# Fitting a nanobody to the strands and loops of a DUF4232 protein

A surface of strands and loops poses a mixed chemical problem. Greasy side chains need cover, while polar groups need partners to replace the water that binding strips away. Here that surface belongs to a DUF4232 domain-containing protein from Actinomycetes, and the binder is a nanobody. All structures and binding effects below come from computation, not experiment.

Target: MGAGQLYVTVVFTNSSGIACALTGYPGVSYVTESGDQSGNPATRAEGPVQTVTLQPGDQASALLHDSNGIGGYDPAQCKLSPAAGLRIYPPDQTASLFLPWQTQHCAGPDIHSLTIGPIHPGTAPRG

Starting nanobody: QVQLQESGGGLVQAGGSLRLSCAASGNIEELRAMGWYRQAPGKEREFVAAINIDGFALYADSVKGRFTISRDNAKNTVYLQMNSLKPEDTAVYYCASLIPLYWGQGTQVTVSS

The two are predicted to dock like this:
């Protein structure tokens, strides 16, 4: 991890019995214990957009980045807040997943520290 | 508003398998991830696996390739098939959903060497 940077490869597995296709970017935000969004959702990092076909059991992934600049913001801008984890939508899907991660983050309305890359086949990190 | 009932825990030898079940009832209209967490003695509760209504799943690195989460939408039930069990998998396993964040009562899994 760079100087306060956090990188997470989000790996989606097709655990259904049917093939599907995913195109574009996951939706990602921090959420509270009640499931309410905390702070701004991830912005989209530039990268090649492709359609990934997933047979049952196949995986696709996207790179999540949090600049994690808590100490670099004025407290009034940061509005440091607890999060229970990440709410993650596969690209163009309305059903979310939850990745638990008890942490503190800047939830202020002007903070855009979270970014998400486009979906790729397999599990290798892509930058 | 959501009730979660786990079953399927027990004692098993290393290398063995168990299948956990979690039945959800109540107001589950909102599309939320359901999943499994575990807590070993003296450790914090940790994520194991999650699945959504469309069958997309996430796994903790420590269980990838050994555990499989699945879902029966007609029964509102989520399963965790645990293969190649290791003593370090010993924990209380909790079913959870985010509506607000609800926990089941937990089921003990003990893996002996």
């Amino acid at each position: 991890m760079g100087a306060g940077q956090l990188y997470v490869t989000v790996v989606f597995t097709n655990s259904s019995g049917i093939a599907c296709a995913l195109t574009g970017y996951p939706g990602v935000s921090y959420v509270t214990e009640s499931g309410d969004q905390s702070g701004n959702p991830a912005t989209r990092a530039e990268g090649p957009v492709q359609t990934v076909t997933l047979q049952p059991g196949d995986q696709a992934s996207a790179l999540l980045h949090d600049s994690n600049g808590i100490g670099g913001y004025d407290p009034a801008q940061c509005k440091l807040s607890p999060a229970a984890g990440l709410r993650i939508y596969p690209p163009d899907q309305t059903a979310s997943l939850f990745l638990p991660w008890q942490t503190q983050h800047c939830a202020g309305p002007d903070i855009h520290s979270l970014t998400i890359g486009p979906i790729h086949p397999g599990t290798a990190p892509r930058g | 508003q959501v009730q979660l009932q786990e079953s399927g825990g027990g004692l098993v030898q290393a290398g063995g398998s168990l299948r956990l079940s979690c039945a959800a009832s109540g107001n589950i209209e909102e599309l939320r991830a359901m999943g499994w967490y575990r807590q070993a003695p003296g450790k914090e509760r940790e994520f194991v696996a999650a699945i959504n209504i469309d069958g997309f799943a996430l796994y903790a690195d420590s269980v990838k390739g050994r555990f499989t989460i699945s879902r029966d939408n007609a029964k509102n039930t989520v399963y965790l098939q645990m293969n190649s069990l290791k003593p370090e998998d010993t924990a209380v396993y909790y079913c959870a959903s985010l509506i607000p964040l609800y926990w089941g009562q937990g089921t003990q899994v003990t893996v002996s060497s």

Numbering runs sequentially along each chain, with no antibody scheme. Every change is made in the binder and judged against the current lead, initially the starting nanobody.

## Ala57→Val/Leu98→Met

Problem: What happens to binding when the binder carries Ala57→Val/Leu98→Met?

Solution: It probably deteriorates sharply. In the lead, Ala57 in CDR2 hydrogen-bonds backbone to backbone with target Thr13, and Leu98 in CDR3 rests against target Phe98. The variant has no reliable pose. Branched valine may crowd the backbone pairing, though methionine could also be responsible. Both are dropped.

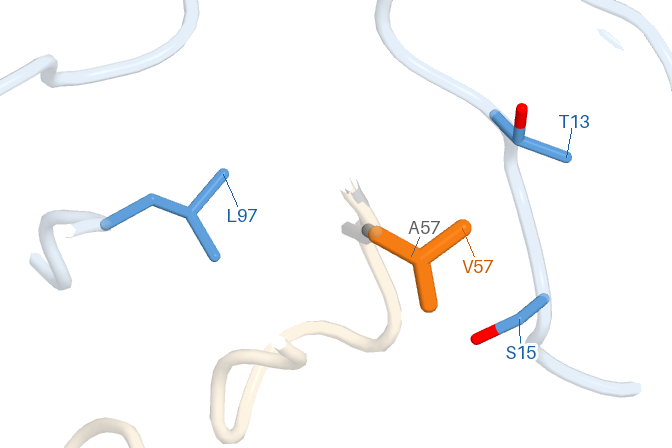
Ala57→Val near target Thr13, Ser15 and Leu97, with the old side chain gray, the new one orange and target residues blue. Each close-up shows one of several predicted models, with close polar atoms joined by dashes; some don't hold up in repeat predictions, and the text doesn't count them.

## Ile53→Tyr/Leu58→Val

Problem: What verdict would you give Ile53→Tyr/Leu58→Val?

Solution: Strongly unfavourable; predicted binding goes down. Within CDR2, Ile53 only grazes target Ala95, while Leu58 lies against target Leu97. Shorter valine may fall short of that partner, or tyrosine may be too bulky. No dependable complex emerges, and the lead stands.

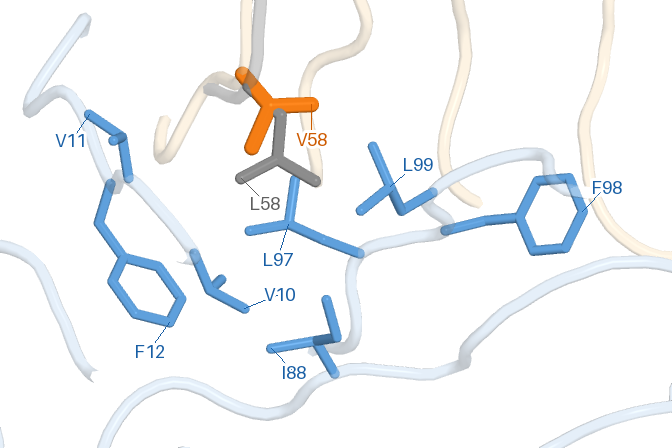
Leu58→Val among target Val10, Phe12, Ile88 and Leu97.

## Phe56→Thr/Pro100→Gly

Problem: How does binding shift, if at all, with Phe56→Thr/Pro100→Gly?

Solution: The prediction shifts far downward. Phe56 in CDR2 covers target Cys20, Leu22, Pro90 and Gln93, while binder Pro100 has no lasting contact. Small, polar threonine plausibly leaves this patch exposed, and glycine may loosen CDR3. The variant's placement is uncertain, and it is discarded.

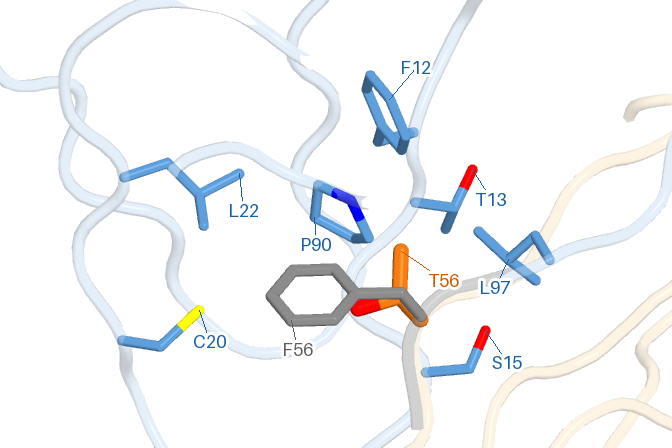
Phe56→Thr, overlaid on the lead's pose, near target Cys20, Leu22 and Pro90.

## Arg32→Ile/Asp54→His

Problem: Is Arg32→Ile/Asp54→His going to bind the target worse?

Solution: Yes, worse in the model. At CDR1 position 32, isoleucine skims target Ser96 just as arginine does. In CDR2, Asp54 brushes target Ser16, Gln93 and Ala95, whereas histidine settles against Ala95. These contacts do not explain the decline. Neither change is kept.

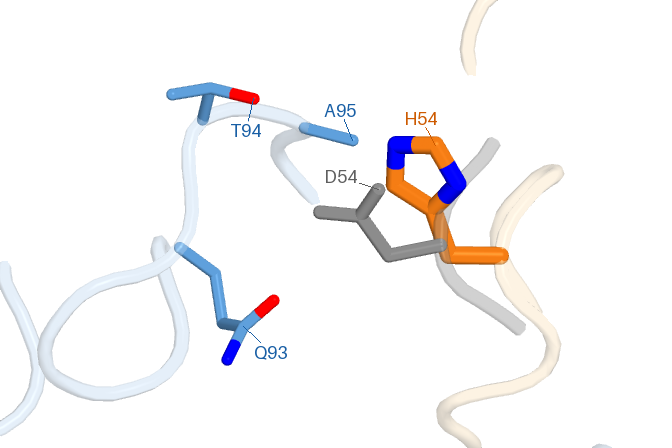
Asp54→His beside target Gln93, Thr94 and Ala95.

## Arg32→Glu/Ala57→Thr

Problem: What does Arg32→Glu/Ala57→Thr do to binding?

Solution: Binding probably deteriorates badly. Glutamate reverses a charge that hardly meets target Ser96, and threonine again puts a branch where the binder pairs with target Thr13. Crowding there is a reasonable suspicion, but no trustworthy pose is available to check it. The lead stays.

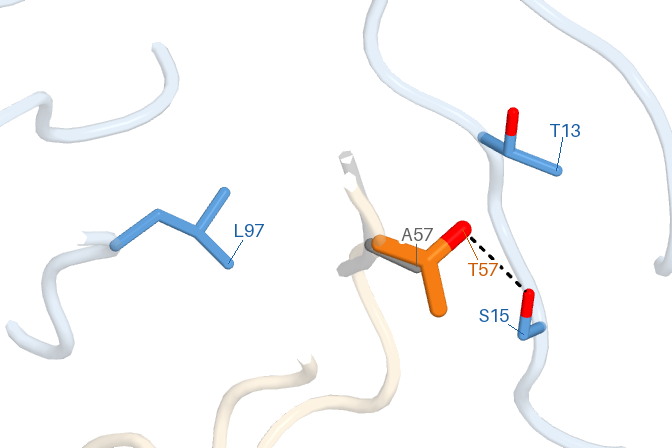
Ala57→Thr near target Thr13, Ser15 and Leu97.

## Arg32→Asp/Phe56→Met

Problem: What is your verdict on Arg32→Asp/Phe56→Met?

Solution: Favourable; predicted binding goes up. Where arginine only skims the target, Asp32 nestles against its Ala95 and hydrogen-bonds to both the backbone and side chain of its Ser96. Met56 gives up target Cys20 and Gln93, keeps Leu22 and Pro90, and adds Phe12, Thr13, Leu54 and Leu97. A flexible chain may follow this greasy surface better than a rigid ring.

Elsewhere, binder Ile99 meets target Arg87, and binder Asn52 loses its hydrogen bond to the backbone of target Ala95. The changes share the credit, and the pair becomes the current lead.

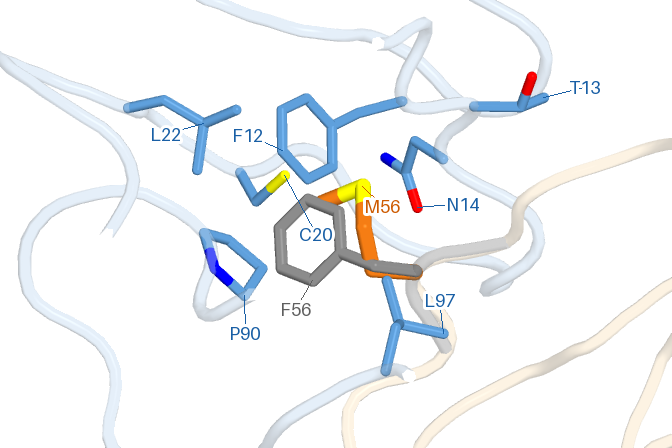
Phe56→Met among target Phe12, Thr13, Leu22, Pro90 and Leu97.

## Ala33→Asn/Asp54→Tyr

Problem: Which way, if any, does Ala33→Asn/Asp54→Tyr shift binding?

Solution: It shifts upward in the prediction. Tyr54 replaces aspartate's glancing contacts by lying across target Gln93 and Ala95 and hydrogen-bonding to Thr94, as suits a ring with a polar tip. Binder Asn52 gains hydrogen bonds to target Gln93 and the Ala95 backbone. In CDR1, Ala33 presses on target Leu97, but asparagine only brushes Ser96, Leu97 and Phe98. The round does not separate the two changes, and both join the lead.

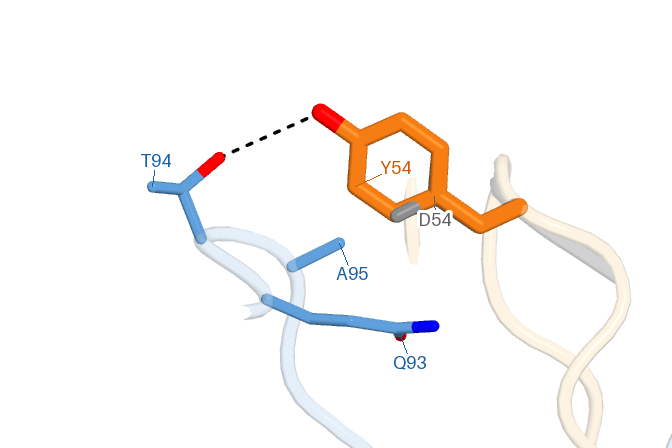
Asp54→Tyr beside target Gln93, Thr94 and Ala95.

## Ile99→Glu

Problem: Will the Ile99→Glu variant bind worse?

Solution: No, it is expected to bind about equally. This CDR3 residue trades contact with target Gly35 for a salt bridge with target Arg87. Meanwhile, binder Asp32 loses its hold on target Ala95 and the Ser96 backbone, so gain and loss may cancel. The lead keeps isoleucine.

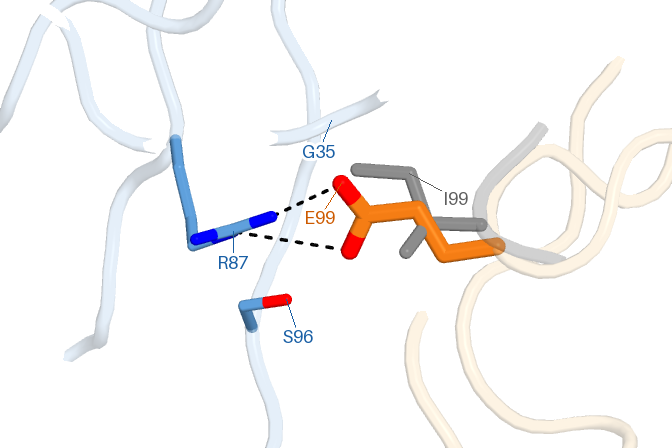
Ile99→Glu near target Gly35, Arg87 and Ser96.

## Leu58→Asp

Problem: What happens to binding with Leu58→Asp?

Solution: It probably deteriorates severely. Leu58 now sits against target Phe12 and Leu97, and the variant finds no convincing pose. Aspartate likely forfeits that hydrophobic contact while bringing a charge that is costly to bury. Leucine stays.

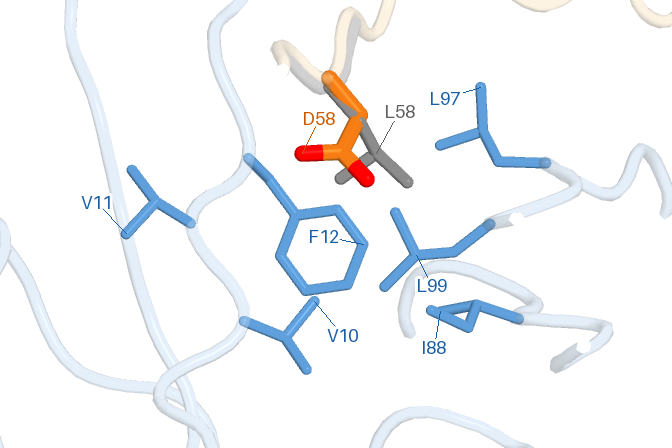
Leu58→Asp, overlaid on the lead's pose, near target Phe12, Ile88 and Leu97.

## Ala57→His

Problem: How would you judge Ala57→His?

Solution: Very unfavourable; computed binding goes down. The modelling cannot place this variant with confidence. A ring may simply not fit where alanine lets the backbone approach target Thr13. The change is rejected.

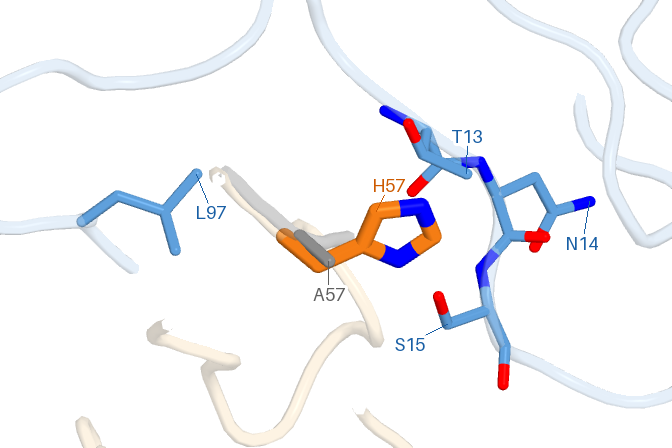
Ala57→His, overlaid on the lead's pose, near target Thr13, Asn14 and Ser15.

## Gly55→Ser

Problem: Can you tell how binding shifts, if at all, with Gly55→Ser?

Solution: It doesn't shift appreciably in the model. Serine preserves this CDR2 position's backbone hydrogen bond with target Ser15 and adds contact with target Ser16. There seems to be room for a small side chain, but little reward. Glycine remains.

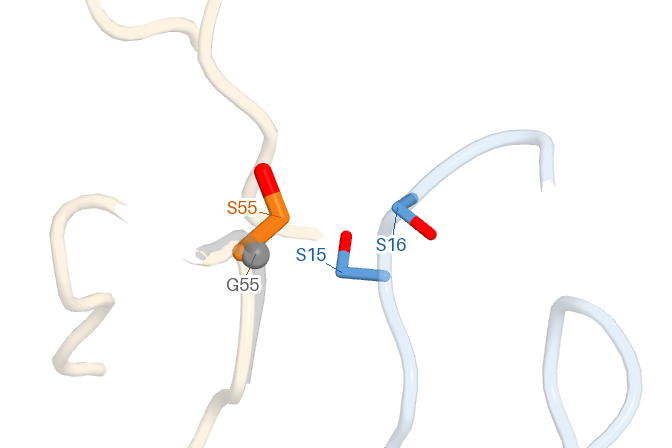
Gly55→Ser beside target Ser15 and Ser16.

## Asp32→His/Ala57→Leu

Problem: Is Asp32→His/Ala57→Leu going to bind worse?

Solution: Yes, it is predicted to be far worse. Histidine replaces the aspartate that holds target Ala95 and the Ser96 backbone, while leucine adds bulk beside target Thr13. Either could be disruptive, and no credible pose distinguishes them. The lead is unchanged.

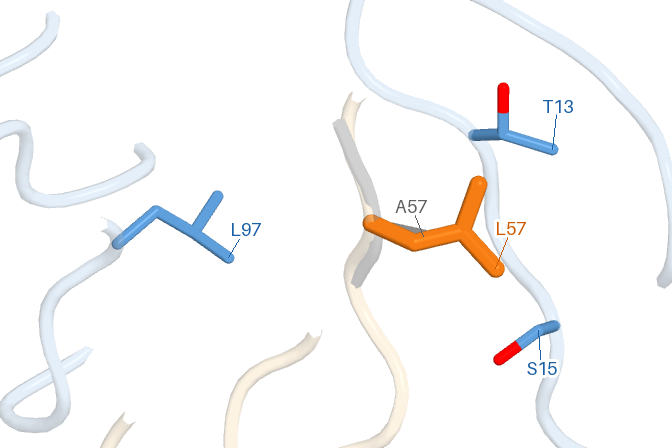
Ala57→Leu near target Thr13, Ser15 and Leu97.

## Ala57→Leu

Problem: What happens when the binder carries Ala57→Leu alone?

Solution: Binding probably deteriorates steeply. Even with binder Asp32 intact, the complex is unresolved, so leucine is enough to do the damage. Valine, threonine, histidine and leucine differ in polarity but all exceed alanine in size, suggesting that bulk obstructs the pairing with target Thr13. Alanine stays.

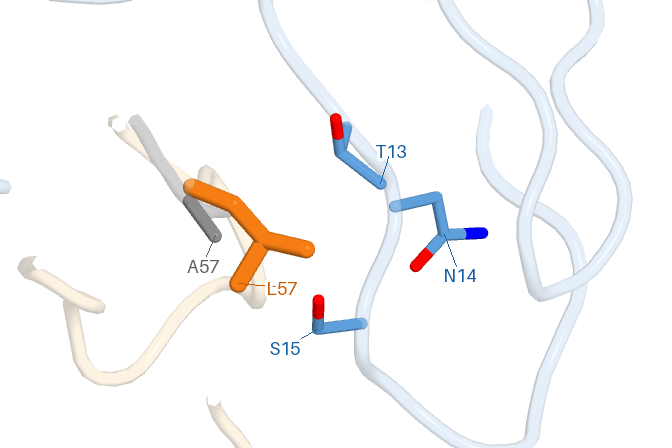
Ala57→Leu, overlaid on the lead's pose, near target Thr13, Asn14 and Ser15.

## Ile51→Asn/Gly55→Ala

Problem: What verdict does Ile51→Asn/Gly55→Ala earn?

Solution: Neutral; predicted binding is essentially flat. Ile51 in CDR2 grazes target Ser15 and Leu97, whereas asparagine hydrogen-bonds to Ser15. Ala55 keeps the backbone pairing with target Ser15, adds another hydrogen bond to it and touches Ser16.

Binder Asn33 also bonds to the backbone of target Ser96, and binder Ile99 meets target Phe98. However, framework Ile69 loses its backbone hydrogen bond to target Ser15. The new bonds may largely replace existing ones, including those to water. Neither change is adopted.

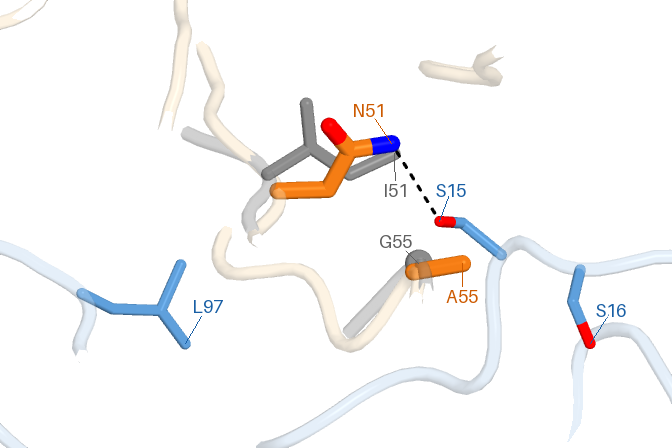
Ile51→Asn/Gly55→Ala near target Ser15, Ser16 and Leu97.

## Ala50→Phe/Tyr59→Ala

Problem: Does binding shift with Ala50→Phe/Tyr59→Ala, and which way?

Solution: It is predicted to shift downward. In CDR2, Phe50 merely brushes target Leu97 and Phe98, as alanine does, while Ala59 loses tyrosine's contact with target Thr13. The missing ring is a plausible cause, though untested alone. The lead holds.

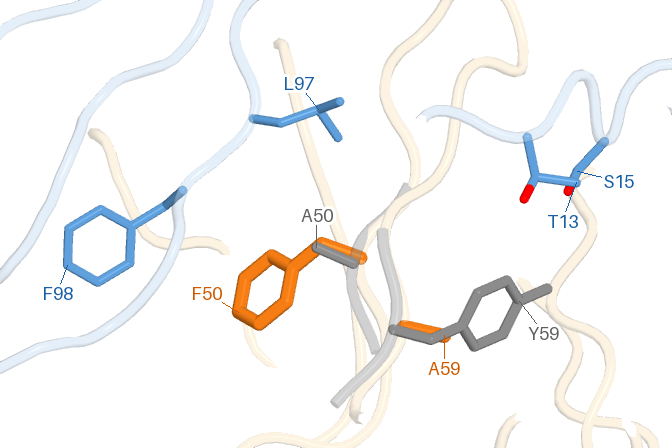
Ala50→Phe/Tyr59→Ala near target Thr13, Leu97 and Phe98.

## Asn33→Val/Tyr54→Asp

Problem: Would Asn33→Val/Tyr54→Asp bind the target worse?

Solution: Yes, worse by prediction. Val33 sits more firmly on target Leu97 than asparagine does, but Asp54 gives up tyrosine's grip on target Gln93, Thr94 and Ala95. Binder Asp32 also lets go of target Ala95 and the Ser96 backbone, and binder Asn52 releases target Gln93. These loop contacts appear to support one another. Both changes are set aside.

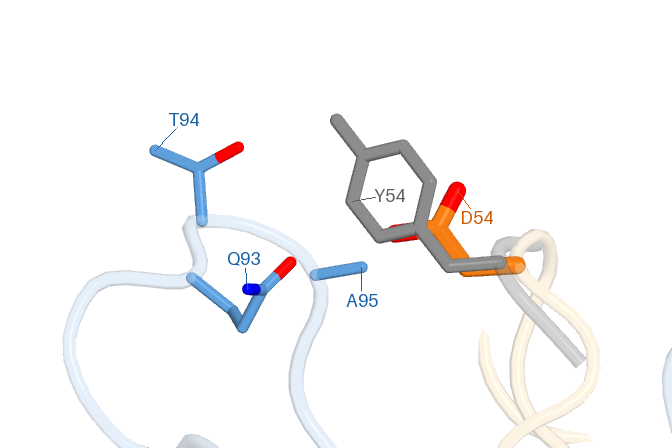
Tyr54→Asp beside target Gln93, Thr94 and Ala95.

## Leu101→Lys

Problem: What happens to binding when the binder carries Leu101→Lys?

Solution: It probably improves. Leu101 in CDR3 has no persistent partner, while lysine forms a salt bridge with target Glu33. This likely helps because it adds a charge pair without sacrificing an existing contact. The variant becomes the current lead.

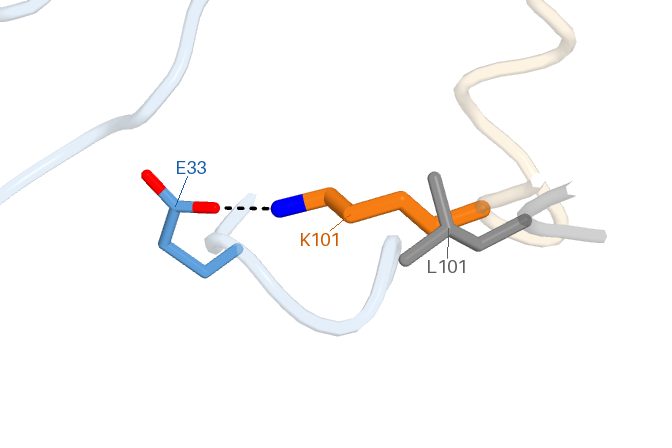
Leu101→Lys beside target Glu33.

## What this target wants

The best design carries Arg32→Asp/Ala33→Asn/Asp54→Tyr/Phe56→Met/Leu101→Lys. It is predicted to bind far better than the starting nanobody, with a confidently modelled interface.

Its sequence: QVQLQESGGGLVQAGGSLRLSCAASGNIEELDNMGWYRQAPGKEREFVAAINIYGMALYADSVKGRFTISRDNAKNTVYLQMNSLKPEDTAVYYCASLIPKYWGQGTQVTVSS

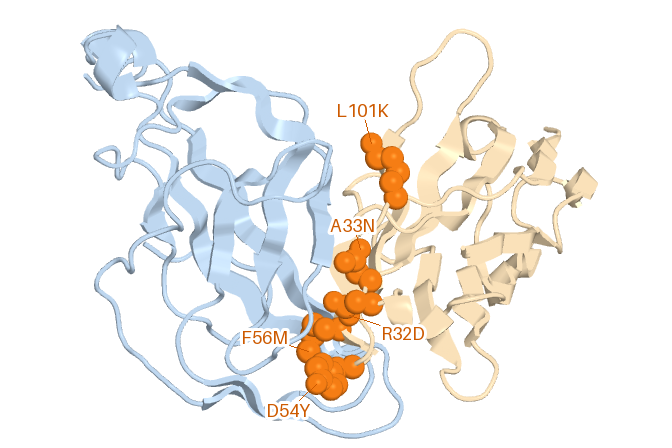
The whole final complex, with the target pale blue, the binder pale orange and side chains that differ from the start as orange spheres.

The predictions favour a CDR2 whose backbone pairs with target Thr13 and Ser15. That means alanine at binder position 57 and a small residue at 55, where glycine suffices. Alongside, they favour the hydrophobic reach of binder Met56 and Leu58 over target Phe12 and Leu97, with binder Tyr59 against target Thr13.

On the target's loop from Gln93 to Ser96, the preferred design combines packing and hydrogen bonds from binder Asp32, Asn52 and Tyr54. Binder Lys101 supplies a positive charge for target Glu33. The remaining cover includes binder Asn33 on target Leu97, binder Leu98 and Ile99 on target Phe98, and framework Tyr37 and Phe47 on target Pro100, though their individual worth is unsettled.

The predictions argue most clearly against bulk at binder position 57 and aspartate at 58. Paired changes also suggest caution about shrinking positions 54, 56, 58 or 59. Extra hydrogen bonds or salt bridges bring no predicted gain here when existing contacts are lost in exchange.